The target is a DUF1798 family protein from Bacillaceae, or possibly one domain of it.

Target sequence: MNEYKEELLSLTNKMLQYNEEAFKRLEENKEEEPSDTFFYQQIKPYVDVFDEQVHRWSVVCERWIKDTQPKYIHKQQIETAADNLQQVVLQSFYVSSRNVRIKKMIHANKYTLTSILESFQ

The binder is a helical miniprotein of 91 residues.

Starting sequence: PTEEEQEEKDDIVEEFVQRLQKVVEEVAKEYGLKPPNVKDVKKFIRFKVGVMFRDMPESSTPEDVRKMLKGAEEPLLKLILELVKKLAAQQ

The target's site combines helical residues, including F39, Y40, I43, V47, L90 and Y94, with loops around E33 and S96. Acidic D36, D48 and D51 and basic R98 and R101 supply charge. All structures and binding outcomes here are computed, not measured. Each mutant is made from, and compared with, the best design so far, called the template.

The binder's second helix carries R46, which grazes the target's L90 and Y94, and R54, which rests on target E33 and Y94 and hydrogen-bonds to the backbone of K30, E31 and Y94. Is R46→F with R54→N a neutral change? No, it is predicted to be highly detrimental. Both new residues bond to the backbone of target Y94, but the shorter N54 no longer reaches K30 or E31. Either substitution could be responsible.

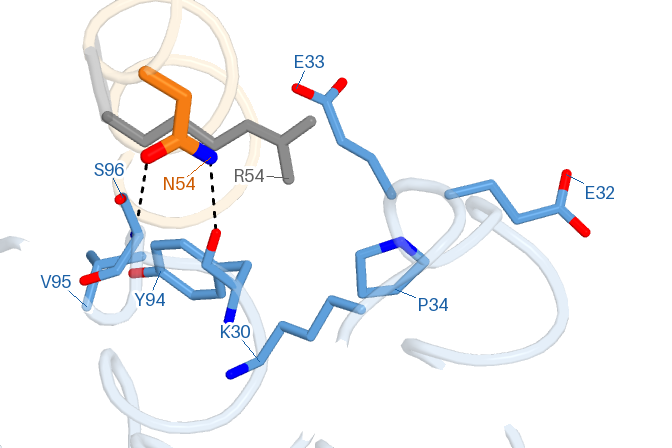
R54→N near the target's K30, E33 and Y94, with the old side chain gray, the new one orange and target residues blue. These views use one predicted model apiece and draw its polar contacts as dashes; some don't hold up in repeat predictions, and the text doesn't count them.

If R54→A alone removes that arginine's backbone bonds, does binding suffer? Yes, the model has it suffering badly. Alanine keeps only a contact with target Y94. Arginine's long reach and hydrogen-bonding tip probably tie together two stretches of the target, which a methyl group cannot do.

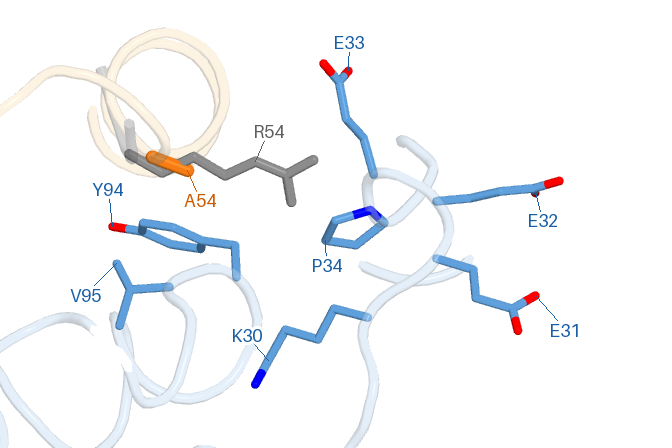
R54→A beside the target's K30, E31, E33 and Y94.

The binder's K43, also in the second helix, lies against target V47 and forms salt bridges with D48 and D51. Where does a mutant with K43→N and R54→K stand? Far behind the template in predicted binding. N43 loses the bridges, while K54 pairs with target E33 but makes none of arginine's backbone bonds. Both losses may contribute.

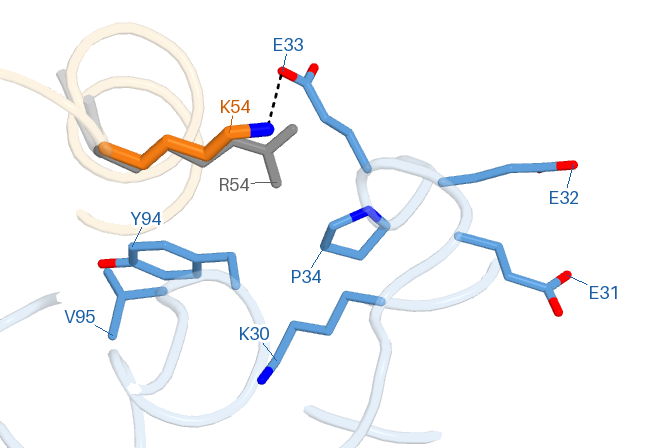
R54→K among the target's K30, E31, E33 and Y94.

E82, in the binder's third helix, has no lasting contact with the target. Is E82→K expected to increase affinity? No, little change is expected. Lysine makes no steady contact either, so the reversed charge presumably goes unnoticed.

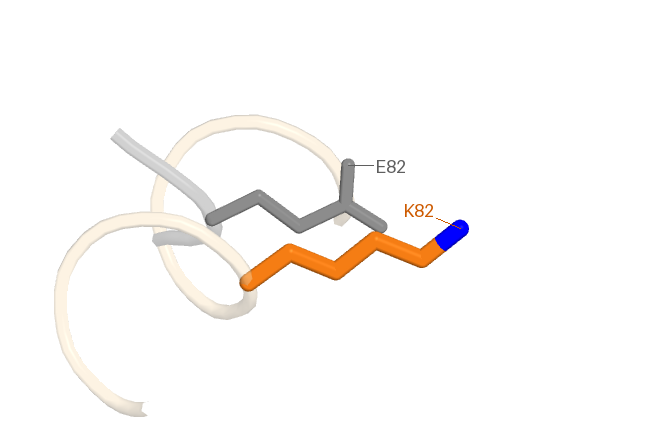
E82→K, with no target residue near enough to draw.

The binder's F44, in the second helix, sits against target D36, F39 and Y40. Could F44→L give a tighter hold? Yes, a tighter hold is predicted, and this mutant becomes the template. Leucine still meets target F39 and Y40, and the binder shifts: its first-helix E3, Q6 and E7 settle on target V100, while Q6 and D10 lose their contacts with target R101. The gain may owe more to this repositioning than to leucine's own packing.

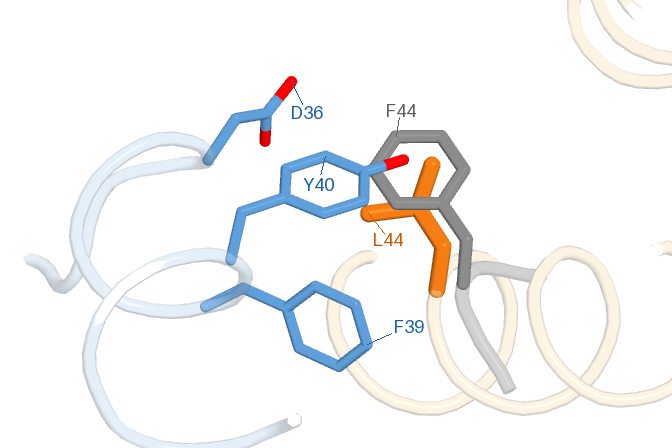
F44→L against the target's D36, F39 and Y40.

Binder K43 now touches target F39, V47 and L90 while bridging to D48 and D51, and A72 in the third helix has no steady partner. Is binding better after K43→Y and A72→S, or not? Better, by prediction, and both are carried forward. Tyrosine covers the same hydrophobic residues and hydrogen-bonds to target D51, while the binder's K39 takes over the salt bridges. A ring with a polar tip plausibly suits this border between greasy and acidic surface. S72 stays out of contact, though neither substitution is tested alone.

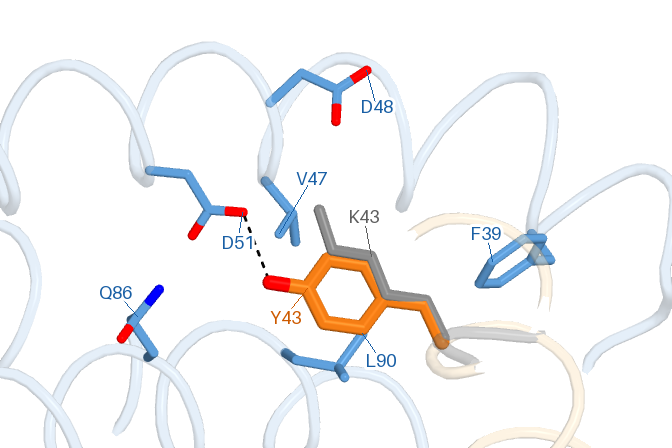
K43→Y beside the target's F39, V47, D48, D51 and L90.

The template's L44 rests on target F39 and Y40. Is restoring phenylalanine, L44→F, neutral for binding? Yes, it is predicted to be about neutral, so leucine stays. The ring regains its contact with target D36 to no clear benefit. Leucine's earlier advantage seems to depend on the surrounding sequence or pose.

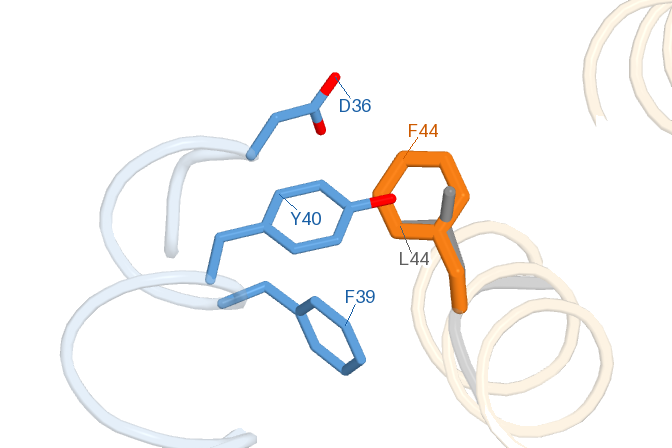
L44→F by the target's D36, F39 and Y40.

In the template, Y43 bonds to target D51, L44 meets F39 and Y40, R54 bonds to the backbone of target K30 and E32, and A89 in the third helix has no steady contact. Would binding suffer with Y43→N, L44→F, R54→K and A89→K together? Yes, severely, according to the prediction. N43 hardly reaches the target, K54 merely leans on target E33, and the binder shifts, losing its first-helix packing on target V100. Since L44→F alone changes little, positions 43 and 54 are the likelier causes.

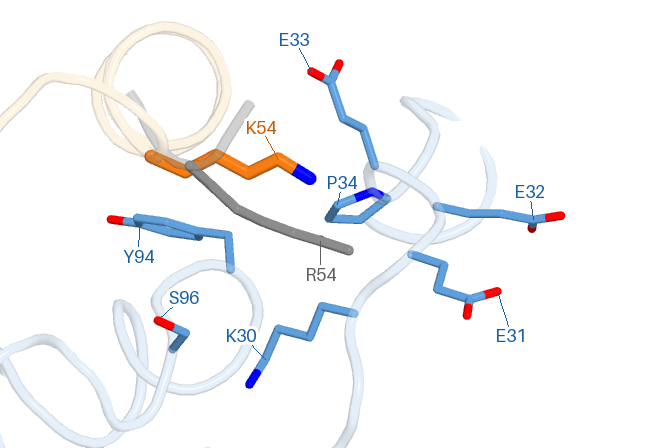
R54→K near the target's K30, E32, E33 and P34.

E14, in the binder's first helix, forms a salt bridge with target R101. Where does E14→D stand against the template? About level in modelled binding. The shorter acid keeps the bridge, perhaps because arginine is flexible enough to meet it, although the binder's E58 loses its own bridge to target R98.

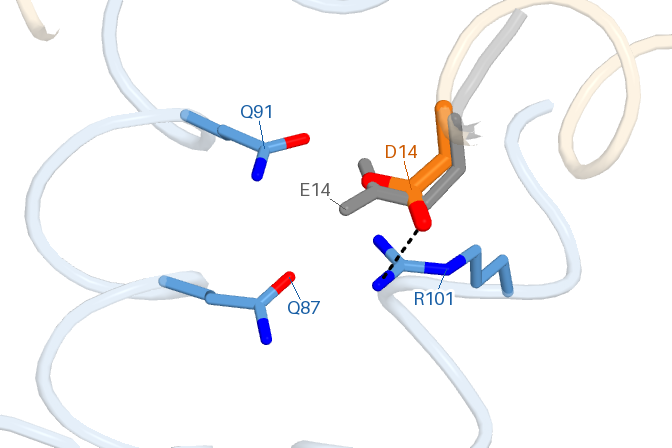
E14→D with the target's Q87, Q91 and R101.

Nearby, the binder's D11 only brushes target R101. Is D11→F expected to raise affinity? No, it is expected to stay much the same. The ring finds no steady partner, and a hydrophobic side chain probably offers little without a surface to cover.

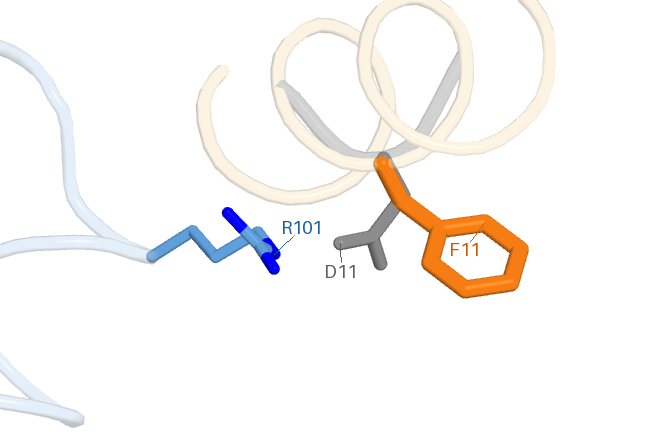
D11→F near the target's R101.

Along the binder's second helix, Y43 bonds to target D51, R46 touches Q91, R54 bonds to the loop backbone at K30 and E32, and D55 sits near the like-charged E33. Could Y43→F, R46→I, R54→K and D55→N tighten the hold? No, the predicted hold is much looser. F43 and I46 both find hydrophobic partners, including target L90, but the hydrogen bonds from positions 43 and 54 vanish, as do several first-helix contacts. The added packing apparently cannot compensate, though no single substitution can be blamed.

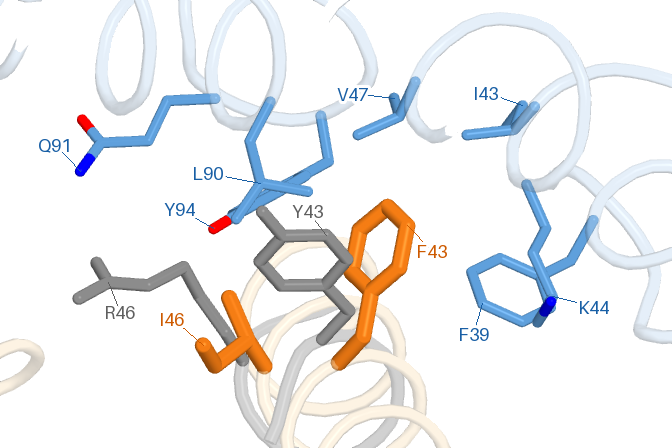
Y43→F and R46→I among the target's F39, I43, V47, L90 and Y94.

The binder's F47, in the second helix, nestles among target P34, S35, F39, I43 and Y94, and D55 still faces target E33. Is binding better after F47→S and D55→N, or not? It is computed to be far worse. Serine touches only target Y94, while N55 gains a backbone bond to target E32. Emptying the ring's hydrophobic pocket is the likelier cause.

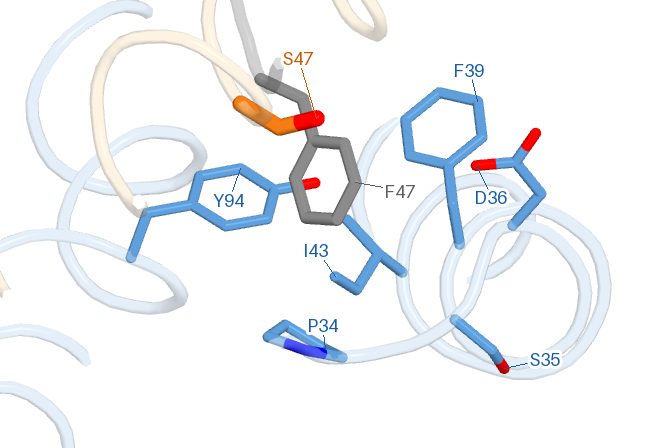
F47→S among the target's P34, F39, I43 and Y94.

In the first helix, binder D10 hydrogen-bonds to target N99 and to the backbone of V100 and R101. Is D10→I, combined with F47→E at the pocket, neutral? No, it is predicted to be very damaging. The mutant cannot be placed on the target with confidence, so its contacts are unknown. In principle, isoleucine's side chain cannot make those bonds, and glutamate is costly to bury.

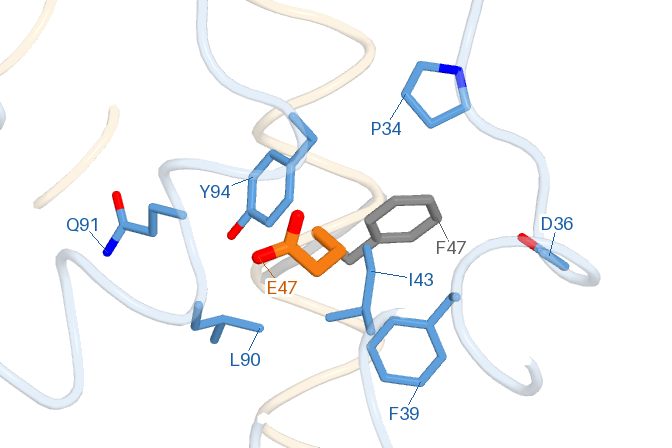
F47→E, laid onto the template's pose, near the target's P34, F39, I43 and Y94.

Binder Q6 touches target V100, D11 skims R101, R46 meets Q91, and the binder's loop residue E58 pairs with target R98. If Q6→M, D11→Q, R46→K and E58→D are made, does binding suffer? Yes, a large loss is predicted. K46 lies on target L90, but the other new residues find no steady partner, and binder E3 and E7 leave target V100. Losing both the first-helix packing and the R98 bridge may explain the drop.

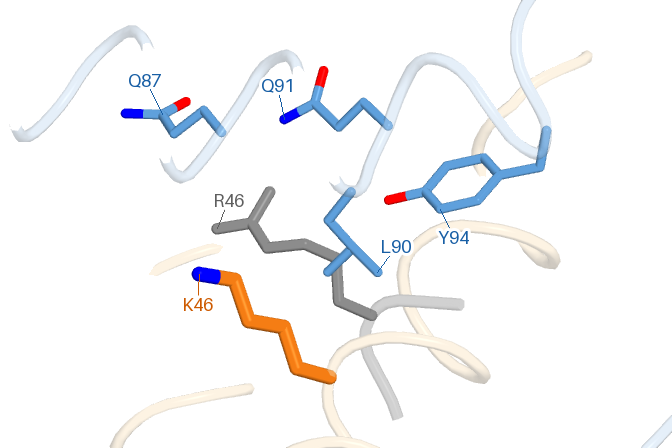
R46→K beside the target's Q87, L90, Q91 and Y94.

Binder E14 and K48 form salt bridges with target R101 and D36 respectively, F47 fills its pocket, and D55 neighbors target E33. Where does a mutant with E14→R, F47→M, K48→E and D55→T stand? Far behind the template, the prediction says. No reliable placement emerges, so any reason is tentative: the charge reversals could turn attractions into repulsions, and methionine lacks the flat ring.

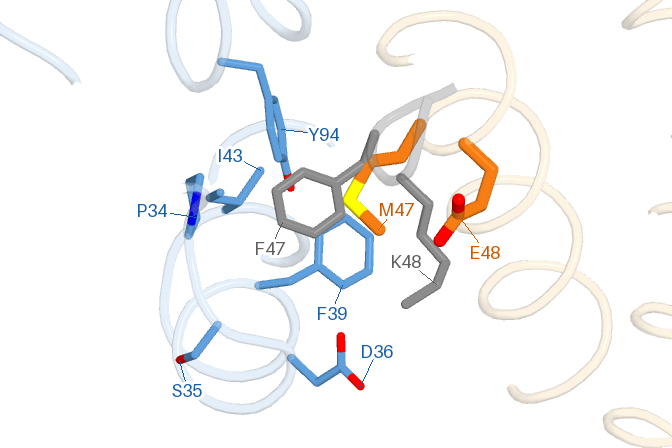
F47→M and K48→E near the target's P34, D36, F39 and Y94.

Binder D10 bonds to the target around N99 and V100, and L44 rests on target F39 and Y40. Binder D40 pairs with target K44 but lies near the acidic D48, much as D55 lies near target E33. Are D10→E, D40→S, L44→F and D55→K expected to increase affinity? Yes, an increase is expected, and this mutant becomes the template. E10 keeps the backbone bonds and adds packing on target V100, S40 still touches K44, F44 regains D36, and K55 lies against E33. Binder D11 also gains a bridge to target R101. Relief of like-charge repulsion may help, but the credit belongs to the set.

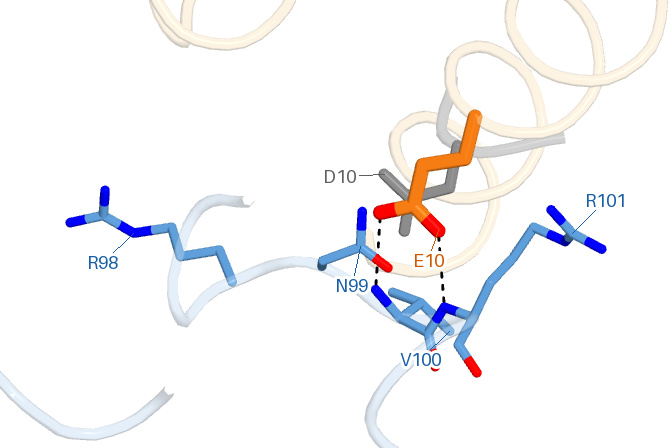
D10→E beside the target's R98, N99, V100 and R101.

The binder's F47 still lies among target P34, S35, F39, I43 and Y94. Could F47→K alone give a tighter hold? No, the modelled hold is far looser. Lysine gains a salt bridge to target D36 and a backbone bond to P34, yet loses S35 and I43. New polar contacts seem a poor exchange for a ring that fills the pocket.

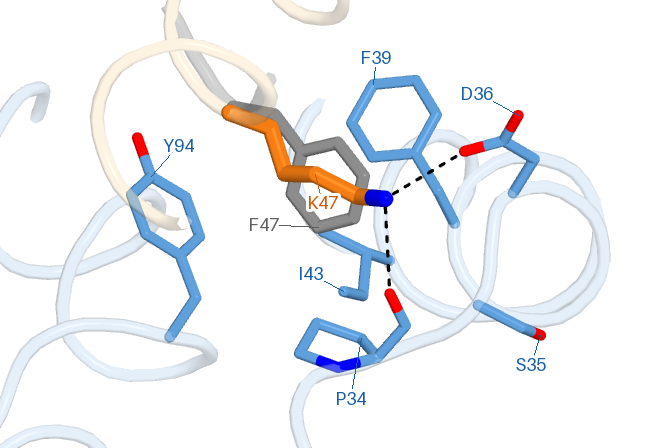
F47→K among the target's P34, D36, F39, I43 and Y94.

Near the start of the first helix, binder E3 rests on target V100. Is binding better after E3→L, or not? Not better; it is predicted to be essentially unchanged. Leucine only grazes the valine, suggesting that this edge contact matters little.

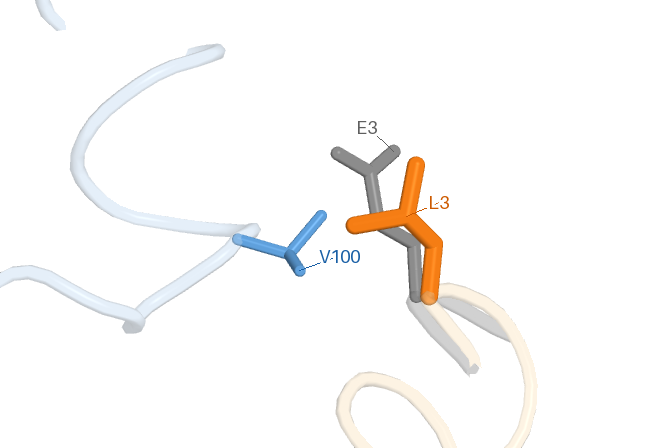
E3→L next to the target's V100.

In this template, R54 lies along target E33, V95 and S96 and bonds to the backbone of Y94 and V95, while F47 occupies its pocket. Is F47→L with R54→K a neutral change? No, it is predicted to be detrimental. Leucine keeps target P34, F39 and Y94 but misses S35 and I43. Lysine bridges to target E33 and bonds to the K30 backbone, giving up arginine's bonds. Similar chemistry may preserve part of each role, but their separate costs are unknown.

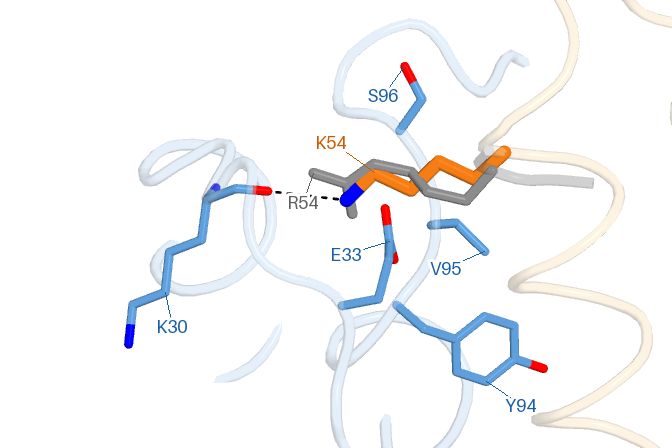
R54→K among the target's K30, E33, Y94, V95 and S96.

The best design overall is therefore the standing template, predicted to bind far better than the start. It carries D10→E, D40→S, K43→Y, D55→K and A72→S, with position 44 back at phenylalanine.

Final sequence: PTEEEQEEKEDIVEEFVQRLQKVVEEVAKEYGLKPPNVKSVKYFIRFKVGVMFRKMPESSTPEDVRKMLKGSEEPLLKLILELVKKLAAQQ

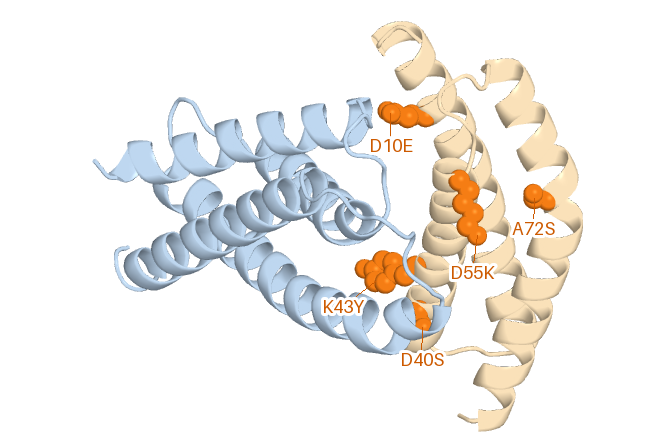
The final complex, with the target pale blue, the binder pale orange and side chains that differ from the start as orange spheres.

For this target, the predictions favor a second helix anchored by phenylalanine at binder position 47, in the pocket of target P34, F39, I43 and Y94, and by arginine at 54, bonding to the target's backbone. Every mutant replacing either is predicted to bind less well, and each position has a single substitution confirming its importance in the model. Tyrosine is favored at binder position 43, where it covers hydrophobic surface and reaches target D51, while position 44 accepts leucine or phenylalanine against target F39 and Y40.

Around that core, the predictions favor matching charges, though this evidence comes mostly from combined substitutions. The best design has lysines at 39, 48 and 55 facing target D51, D36 and E33, a neutral serine at 40, and acids in the first helix and at 58 facing target R101, K104 and R98. Its first helix also lies against target V100. The predictions argue against small or charged residues at binder position 47, shorter replacements for R54, and like charges across the interface, and they show no gain from hydrophobic residues at the peripheral positions 3 and 11.